# Design review: a minibinder for a Roseomonas phage tail assembly chaperone

The target is phage tail assembly chaperone protein, E, or 41 or 14, from Roseomonas.

Target sequence, possibly a single domain: MHDDDAILDVDVIEEIPPKRINFPAIEFAGKKYDRLVLRSPTAQALDEAEAKSVQSTSIAGAVHLIHRVSGLPLGVCLQLDPRVLHLAGAYFERFTPPAPKAGGDA

Starting binder sequence: SNAERSEEAAREFLVALFLGSLDRVRRKSPGLSDEELFRLFLRMIKRIFGDLITSEAEERFLERITREAFDVVLREYDQ

In silico complex, binder last:
């Protein structure tokens, strides 16, 4: 007798591939940085960035999340073109639960 | 130079942040000197980003860029 088939309804989370964003080189502390690689953030990183966005600005939240996910130094993250920040934000929105109301975006 | 161009993004962000809070700060704390106001803004920046600082280079960069942004705010706003 075998009854380990109780799992009949399985949800599979679709994998979201990493995203690379290229930008004109930024020199900081003797190194040059010309790309940003984004991967799946942890729930904690998302919560921290959201708290920072609420407490200050959405750009501060984006900088926090980019730093945590990519490992780019803070000094580089603060120098990113706003269009890079926008593209990164769009990528991260794929991991954020939808707002309860239509007006939940900042 | 290229360094000046990339740093302009950071300065512009900080200028906008400071301008967004300047009226509120001056209303709630009238009579702050310019140096007292700078220290308040620097404290605000360290509250926002201090947990992300991992090197002395980043700390020096933040303090320098904050001073530069503050000087822009004083010249453009208080004139």
């Amino acid at each position: 007798m075998h009854d380990d088939d109780a799992i009949l309804d399985v949800d599979v989370i679709e994998e979201i591939p990493p995203k690379r964003i290229n930008f004109p080189a930024i020199e900081f502390a003797g190194k040059k940085y010309d790309r940003l690689v984004l991967r799946s953030p942890t729930a904690q990183a998302l919560d921290e960035a959201e708290a920072k966005s609420v407490q200050s600005t959405s750009i501060a939240g984006a900088v926090h999340l980019i730093h945590r996910v990519s490992g780019l130094p803070l000094g580089v993250c603060l120098q990113l073109d706003p269009r890079v920040l926008h593209l990164a934000g769009a990528y991260f929105e794929r991991f954020t639960p939808p707002a309860p109301k239509a007006g939940g975006d900042a | 130079s290229n360094a000046e161009r990339s740093e302009e993004a950071a300065r512009e962000f900080l200028v906008a942040l400071f301008l967004g809070s300047l009226d509120r700060v001056r209303r709630k704390s009238p009579g702050l000197s310019d140096e007292e106001l700078f220290r308040l803004f620097l404290r605000m920046i360290k509250r926002i980003f201090g947990d992300l600082i991992t090197s002395e280079a980043e700390e020096r960069f933040l303090e320098r860029i904050t001073r530069e942004a503050f000087d822009v705010v004083l010249r453009e706003y208080d004139q």

All structures here are predictions, and effects on binding are computed from their interfaces rather than measured.

## Round 1: D51Q, L52T

With D51Q and L52T, predicted binding is much weaker than for the starting design, the first reference. There, binder D51 forms a salt bridge with target K52, and binder L52 rests against target H64, H67 and L74. The variant cannot be placed reliably, so lost charge pairing is only a plausible cause.

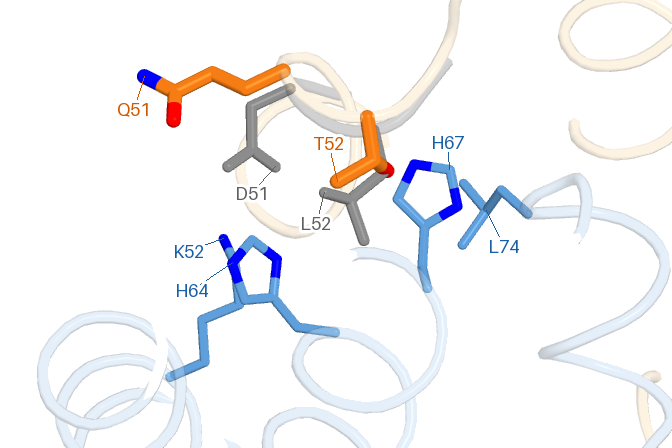
L52T and D51Q, with old side chains gray, new ones orange, and target K52, H64, H67 and L74 blue. Throughout, dashed lines are the polar contacts of just the one model drawn; the description keeps to bonds found in a majority of the models.

## Round 2: A10M, D51H, L52N, E58F

These four mutations are predicted to be strongly deleterious. They again remove the acid at binder position 51, and also replace E58, which hydrogen-bonds to the backbone of target L74. A phenylalanine side chain cannot make that bond, but no dependable complex emerges to show what happens instead.

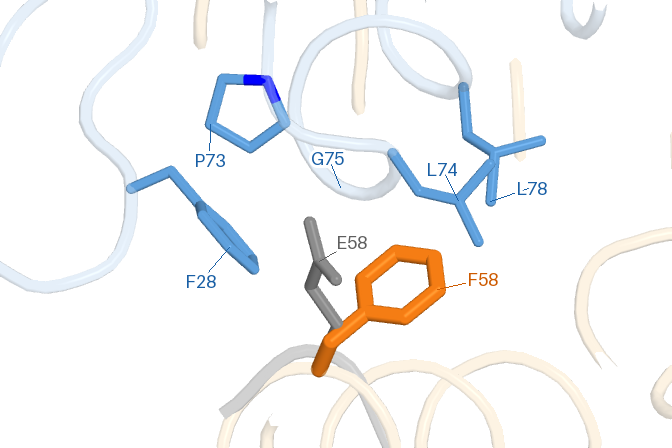
E58F, overlaid on the earlier pose, near target F28, L74 and G75.

## Round 3: F13N, L17M, L52A, E58D

Predicted binding is stronger with this set, which becomes the reference. In binder helix 1, N13 trades the ring's contact with target L78 for a hydrogen bond to its backbone. M17 lies against target T57 and A60, where leucine only grazed T57.

In helix 2, A52 gives up target H64 but keeps H67 and L74. In helix 3, the shorter D58 bonds to the backbone of target G75 instead of L74. Binder A57 also gains contact with target F28, while binder A9 slips from target Q79. The backbone bonds may help, though no mutation can be credited individually.

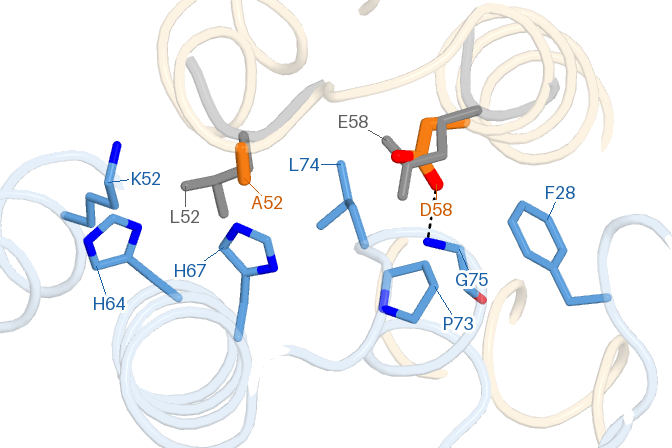
E58D and L52A with target F28, H64, H67, L74 and G75.

## Round 4: A9S, N13F, D51L, A57Q

This combination is far less likely to bind, by the model, and its placement is uncertain. Restoring F13 removes the amide that bonds to target L78, and D51L removes the charge paired with target K52. Hydrophobic side chains can replace neither interaction, which may explain the decline.

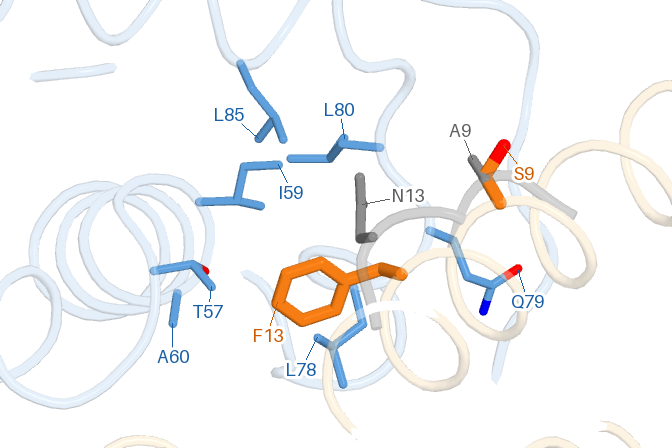
N13F and A9S near target I59, L78, Q79 and L80.

## Round 5: A10S, F61Y

Together, A10S and F61Y are expected to reduce affinity sharply. Each adds just a hydroxyl. Binder S10 exchanges packing against target L78 for a bond to its backbone, while binder Y61 keeps the contacts with target F28, G75, L78 and Q79. Binder S6 loses its hydrogen bond to target Q79. These modest shifts hardly explain so large a drop; burying polar groups may be the cost.

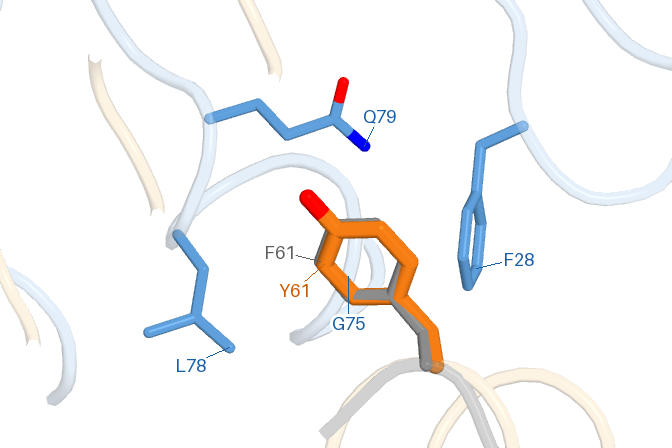
F61Y among target F28, G75, L78 and Q79.

## Round 6: E7S, A16E, F61Y, L62S

The set is predicted to be very harmful and yields no trustworthy complex. Binder E7, A16 and L62 only skim the target in the reference. F61Y recurs from round 5, making it a suspect, although L62S could also loosen the binder's own packing.

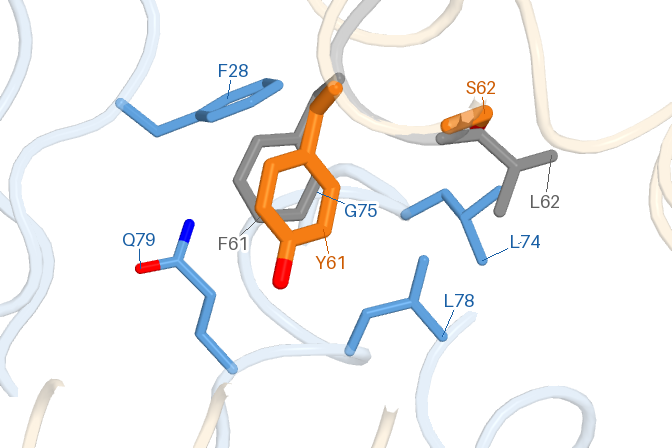
F61Y and L62S beside target F28, L74 and L78.

## Round 7: R5A, A16E, R47E, D51L

These mutations make predicted binding much weaker. Binder E16 now reaches target I59, putting a charge beside a hydrocarbon side chain, while L51 loses the salt bridge to target K52 and finds no lasting replacement. Either could be costly. Binder position 5 stays off the interface and 47 remains marginal.

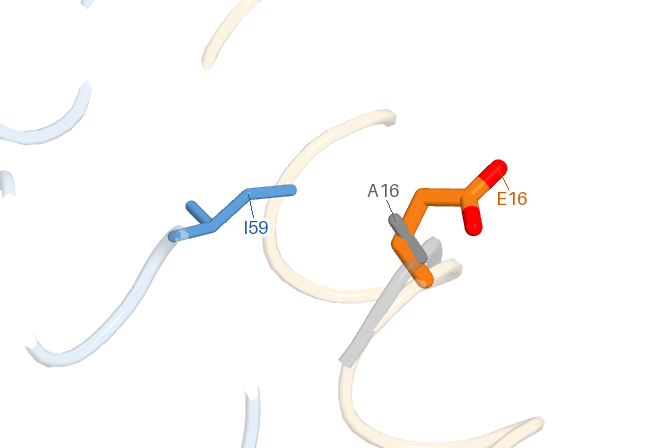
A16E next to target I59.

## Round 8: R5F, S6A, A52V, D58N

By the model, this variant is much less likely to bind, and its position is unresolved. S6A deletes the hydroxyl bonded to target Q79, and A52V adds branching near target H67 and L74. D58N neutralizes the group bonded to the backbone of target G75, which may matter because an amide generally accepts hydrogen bonds less strongly than a carboxylate.

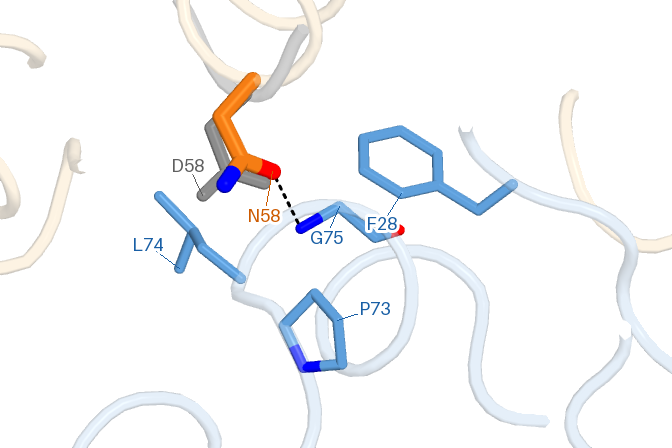
D58N with target F28, P73, L74 and G75.

## Round 9: A9N, S29R

A9N with S29R is expected to enhance affinity, and both are carried into the new reference. Where alanine hardly reached the target, binder N9 hydrogen-bonds to the backbone of target Q79 and lies against Q79 and L80. Binder S6 loses its contact with target I26 and its bond to Q79. Binder loop position 29 has no persistent contact before or after, so N9 is the likelier contributor, though it is not tested alone.

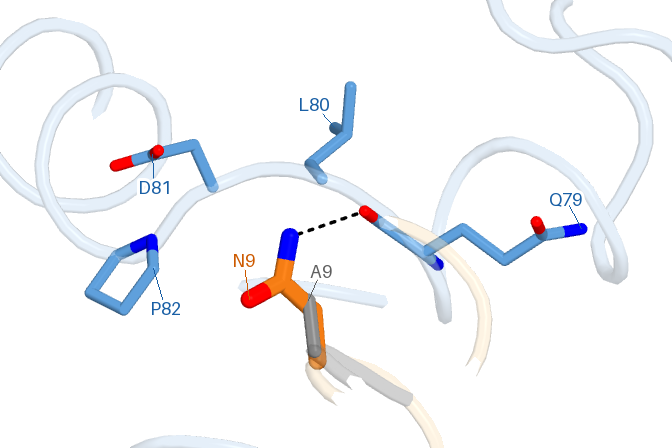
A9N beside target Q79, L80, D81 and P82.

## Round 10: N9Q, A16Q, A52S, F61N

This group is predicted to be highly deleterious, leaving no credible binding arrangement. F61N removes the ring that meets target F28, G75, L78 and Q79, while N9Q lengthens the side chain bonded to target Q79. Lost hydrophobic surface and a mispositioned amide are both possible causes.

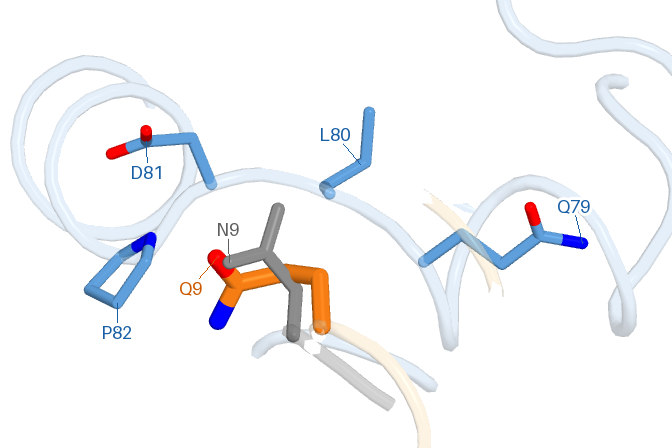
N9Q beside target Q79, L80, D81 and P82.

## Round 11: S1F, S6Y, L14F, I48Y

Four aromatic substitutions give much weaker predicted binding. They do add contacts: binder F1 and Y6 reach target P24, and binder F14 meets target L78. However, binder Y48 loses target Q55, and both the N13 bond to target L78 and the D51 salt bridge to target K52 disappear. The added bulk may disturb more useful interactions than it creates.

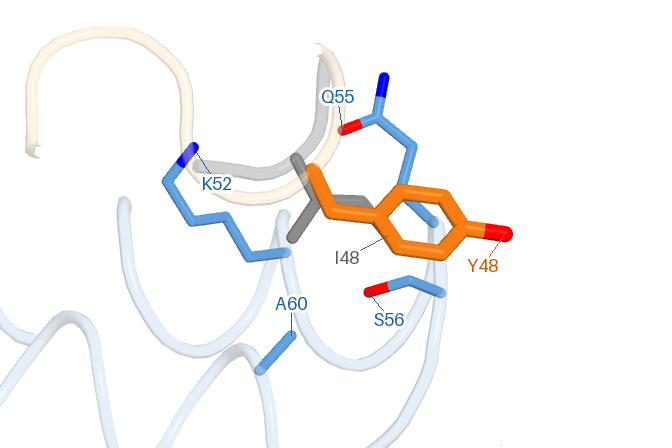
I48Y with target K52, Q55, S56 and A60.

## Round 12: A10I, M17F, R47H, D58S

Affinity is expected to fall steeply with these mutations. A10I enlarges a residue already against target L78 and Q79, and M17F puts a rigid ring where a flexible chain meets target I59 and A60. D58S removes the carboxylate that, in this reference, bonds to the backbones of both target L74 and G75. Without a reliable complex, crowding and lost bonds remain conjectures.

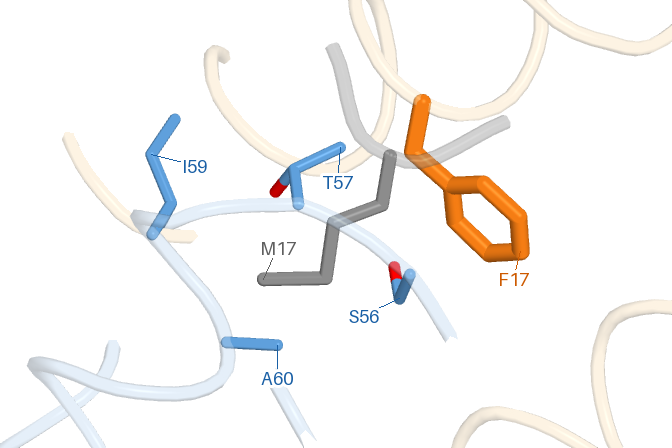
M17F, overlaid on the earlier pose, near target S56, T57, I59 and A60.

## Round 13: M17A, A57L

The pair is predicted to be harmful. Binder A17 still touches target I59 and A60, and its backbone bonds to target S56. Binder L57 contacts target A29 instead of F28. Despite gains elsewhere, binder N13 loses contact with target I59 and binder D58 its packing against target L74, suggesting a less favorable seating.

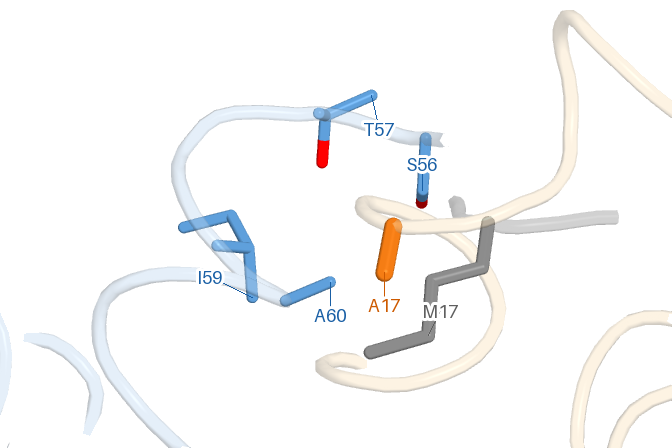
M17A near target S56, T57, I59 and A60.

## Round 14: A3Q, L74I

Binder mutations A3Q and L74I are predicted to be neutral and are not kept. Unlike alanine, binder Q3 hydrogen-bonds to target Q79 and the backbone of target E27, while binder position 74 stays out of the interface. Such peripheral bonds may merely replace bonds to water.

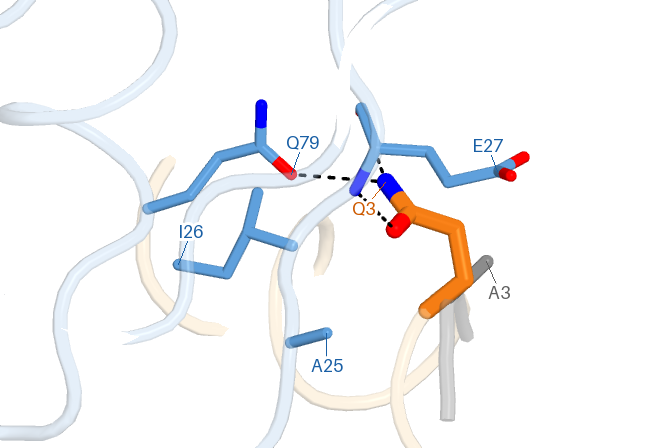
A3Q with target A25, I26, E27 and Q79.

## Round 15: D51Q, I53G

D51Q with I53G weakens predicted binding. Binder Q51 only brushes target K52, so the salt bridge is gone, and binder T54 replaces A52 against target L74. This supports a role for the charge, although glycine may also make the binder's loop too flexible.

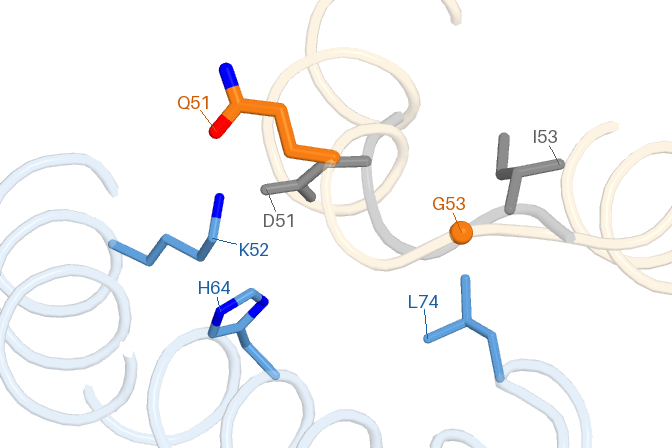
D51Q and I53G near target K52, H64 and L74.

## Round 16: S6R, R47Q, I48H, D58H

With these changes the design is far less likely to bind, by the model, which cannot settle on a placement. I48H alters a side chain lying against target Q55 and S56. D58H removes the carboxylate at target L74 and G75, a possible cause shared with rounds 8 and 12.

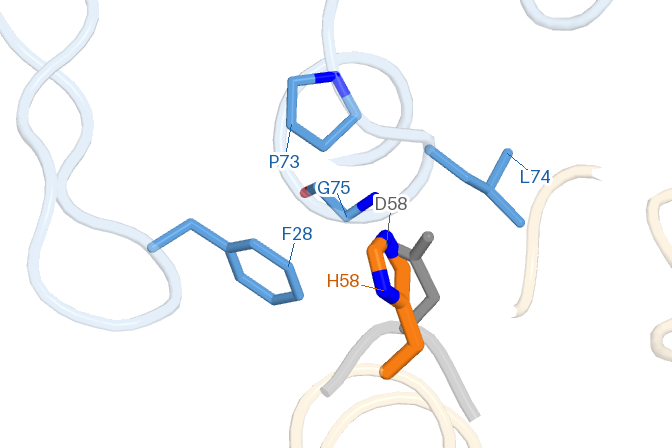
D58H with target F28, P73, L74 and G75.

## Round 17: R5K, E7T, N9R, A52I

This set is expected to reduce affinity. Binder R9 gains a salt bridge to target D81 but gives up the backbone bond to Q79. Binder I52 adds contacts with target V63 and H64, while binder M17 loses target I59 and A60. The larger residues may shift helix 1 away from that patch. Contacts at binder positions 5 and 7 are unchanged.

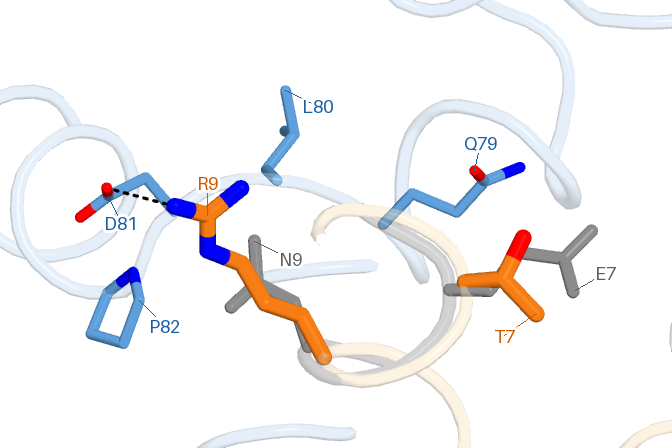
N9R and E7T beside target Q79, L80 and D81.

## Round 18: S6A, I48L

S6A and I48L are predicted to be harmless, with no gain to change the reference. Binder A6 still touches target Q79. Binder L48 keeps its backbone hydrogen bond to target K52 and its contacts with Q55 and S56, adding packing against target K52 and A60. Either aliphatic isomer appears to fit.

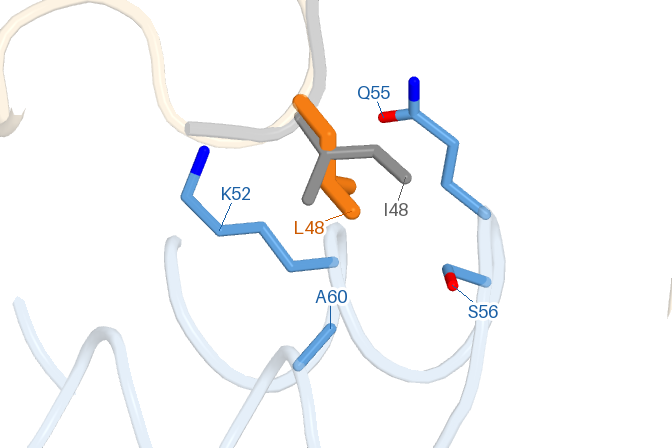
I48L with target K52, Q55, S56 and A60.

## Round 19: N13D, A16V

Predicted binding is about the same with N13D and A16V, so the reference stands. Binder D13 stays against target I59 but loses the bond to the L78 backbone, as expected if asparagine was the donor. Binder V16 now meets target I59 and binder S6 regains its bond to target Q79, which may compensate.

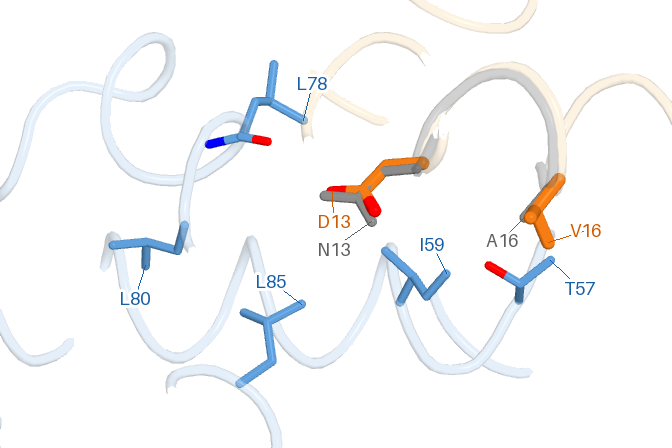
N13D and A16V near target T57, I59 and L78.

## The final design

The best design is that of round 9. It carries A9N, F13N, L17M, S29R, L52A and E58D, and has a confidently modelled interface and much stronger predicted binding than the start.

Final binder sequence: SNAERSEENARENLVAMFLGSLDRVRRKRPGLSDEELFRLFLRMIKRIFGDAITSEADERFLERITREAFDVVLREYDQ

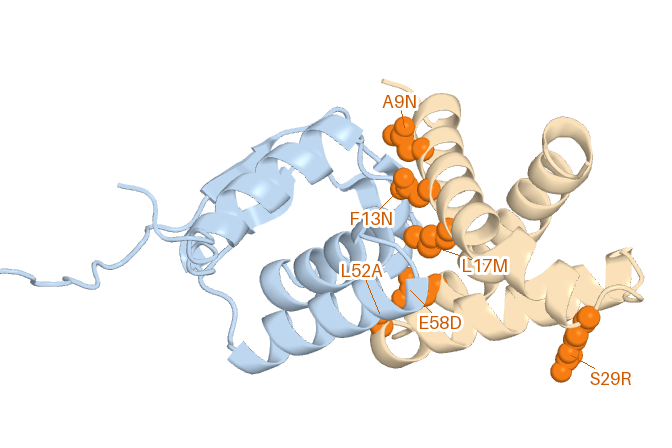
The final complex, with the target pale blue, the binder pale orange and side chains that differ from the start as orange spheres.

## What this target wants from a binder

The predictions favor hydrophobic packing around target L74 and L78, flanked by short polar side chains that reach the target's backbone. Every round changes several residues, so preferences at single positions are inferences.

Binder F49 and F61 supply the aromatic packing, although F49, against target A60, V63, L74 and L78, is never varied. A flexible M17 suits target I59 and A60, binder position 48 accepts isoleucine or leucine, and alanine is favored at binder positions 10, 52 and 57.

Among the binder's polar residues, the predictions favor D51 opposite target K52, D58 at the backbone of target L74 and G75, and N9 at the backbone of target Q79. Binder N13 bonds to target L78, but aspartate is tolerated there alongside V16.

The predictions argue against removing the acid at binder position 51 or 58, making positions 10 and 61 more polar, or adding bulk that gains contacts while displacing established ones.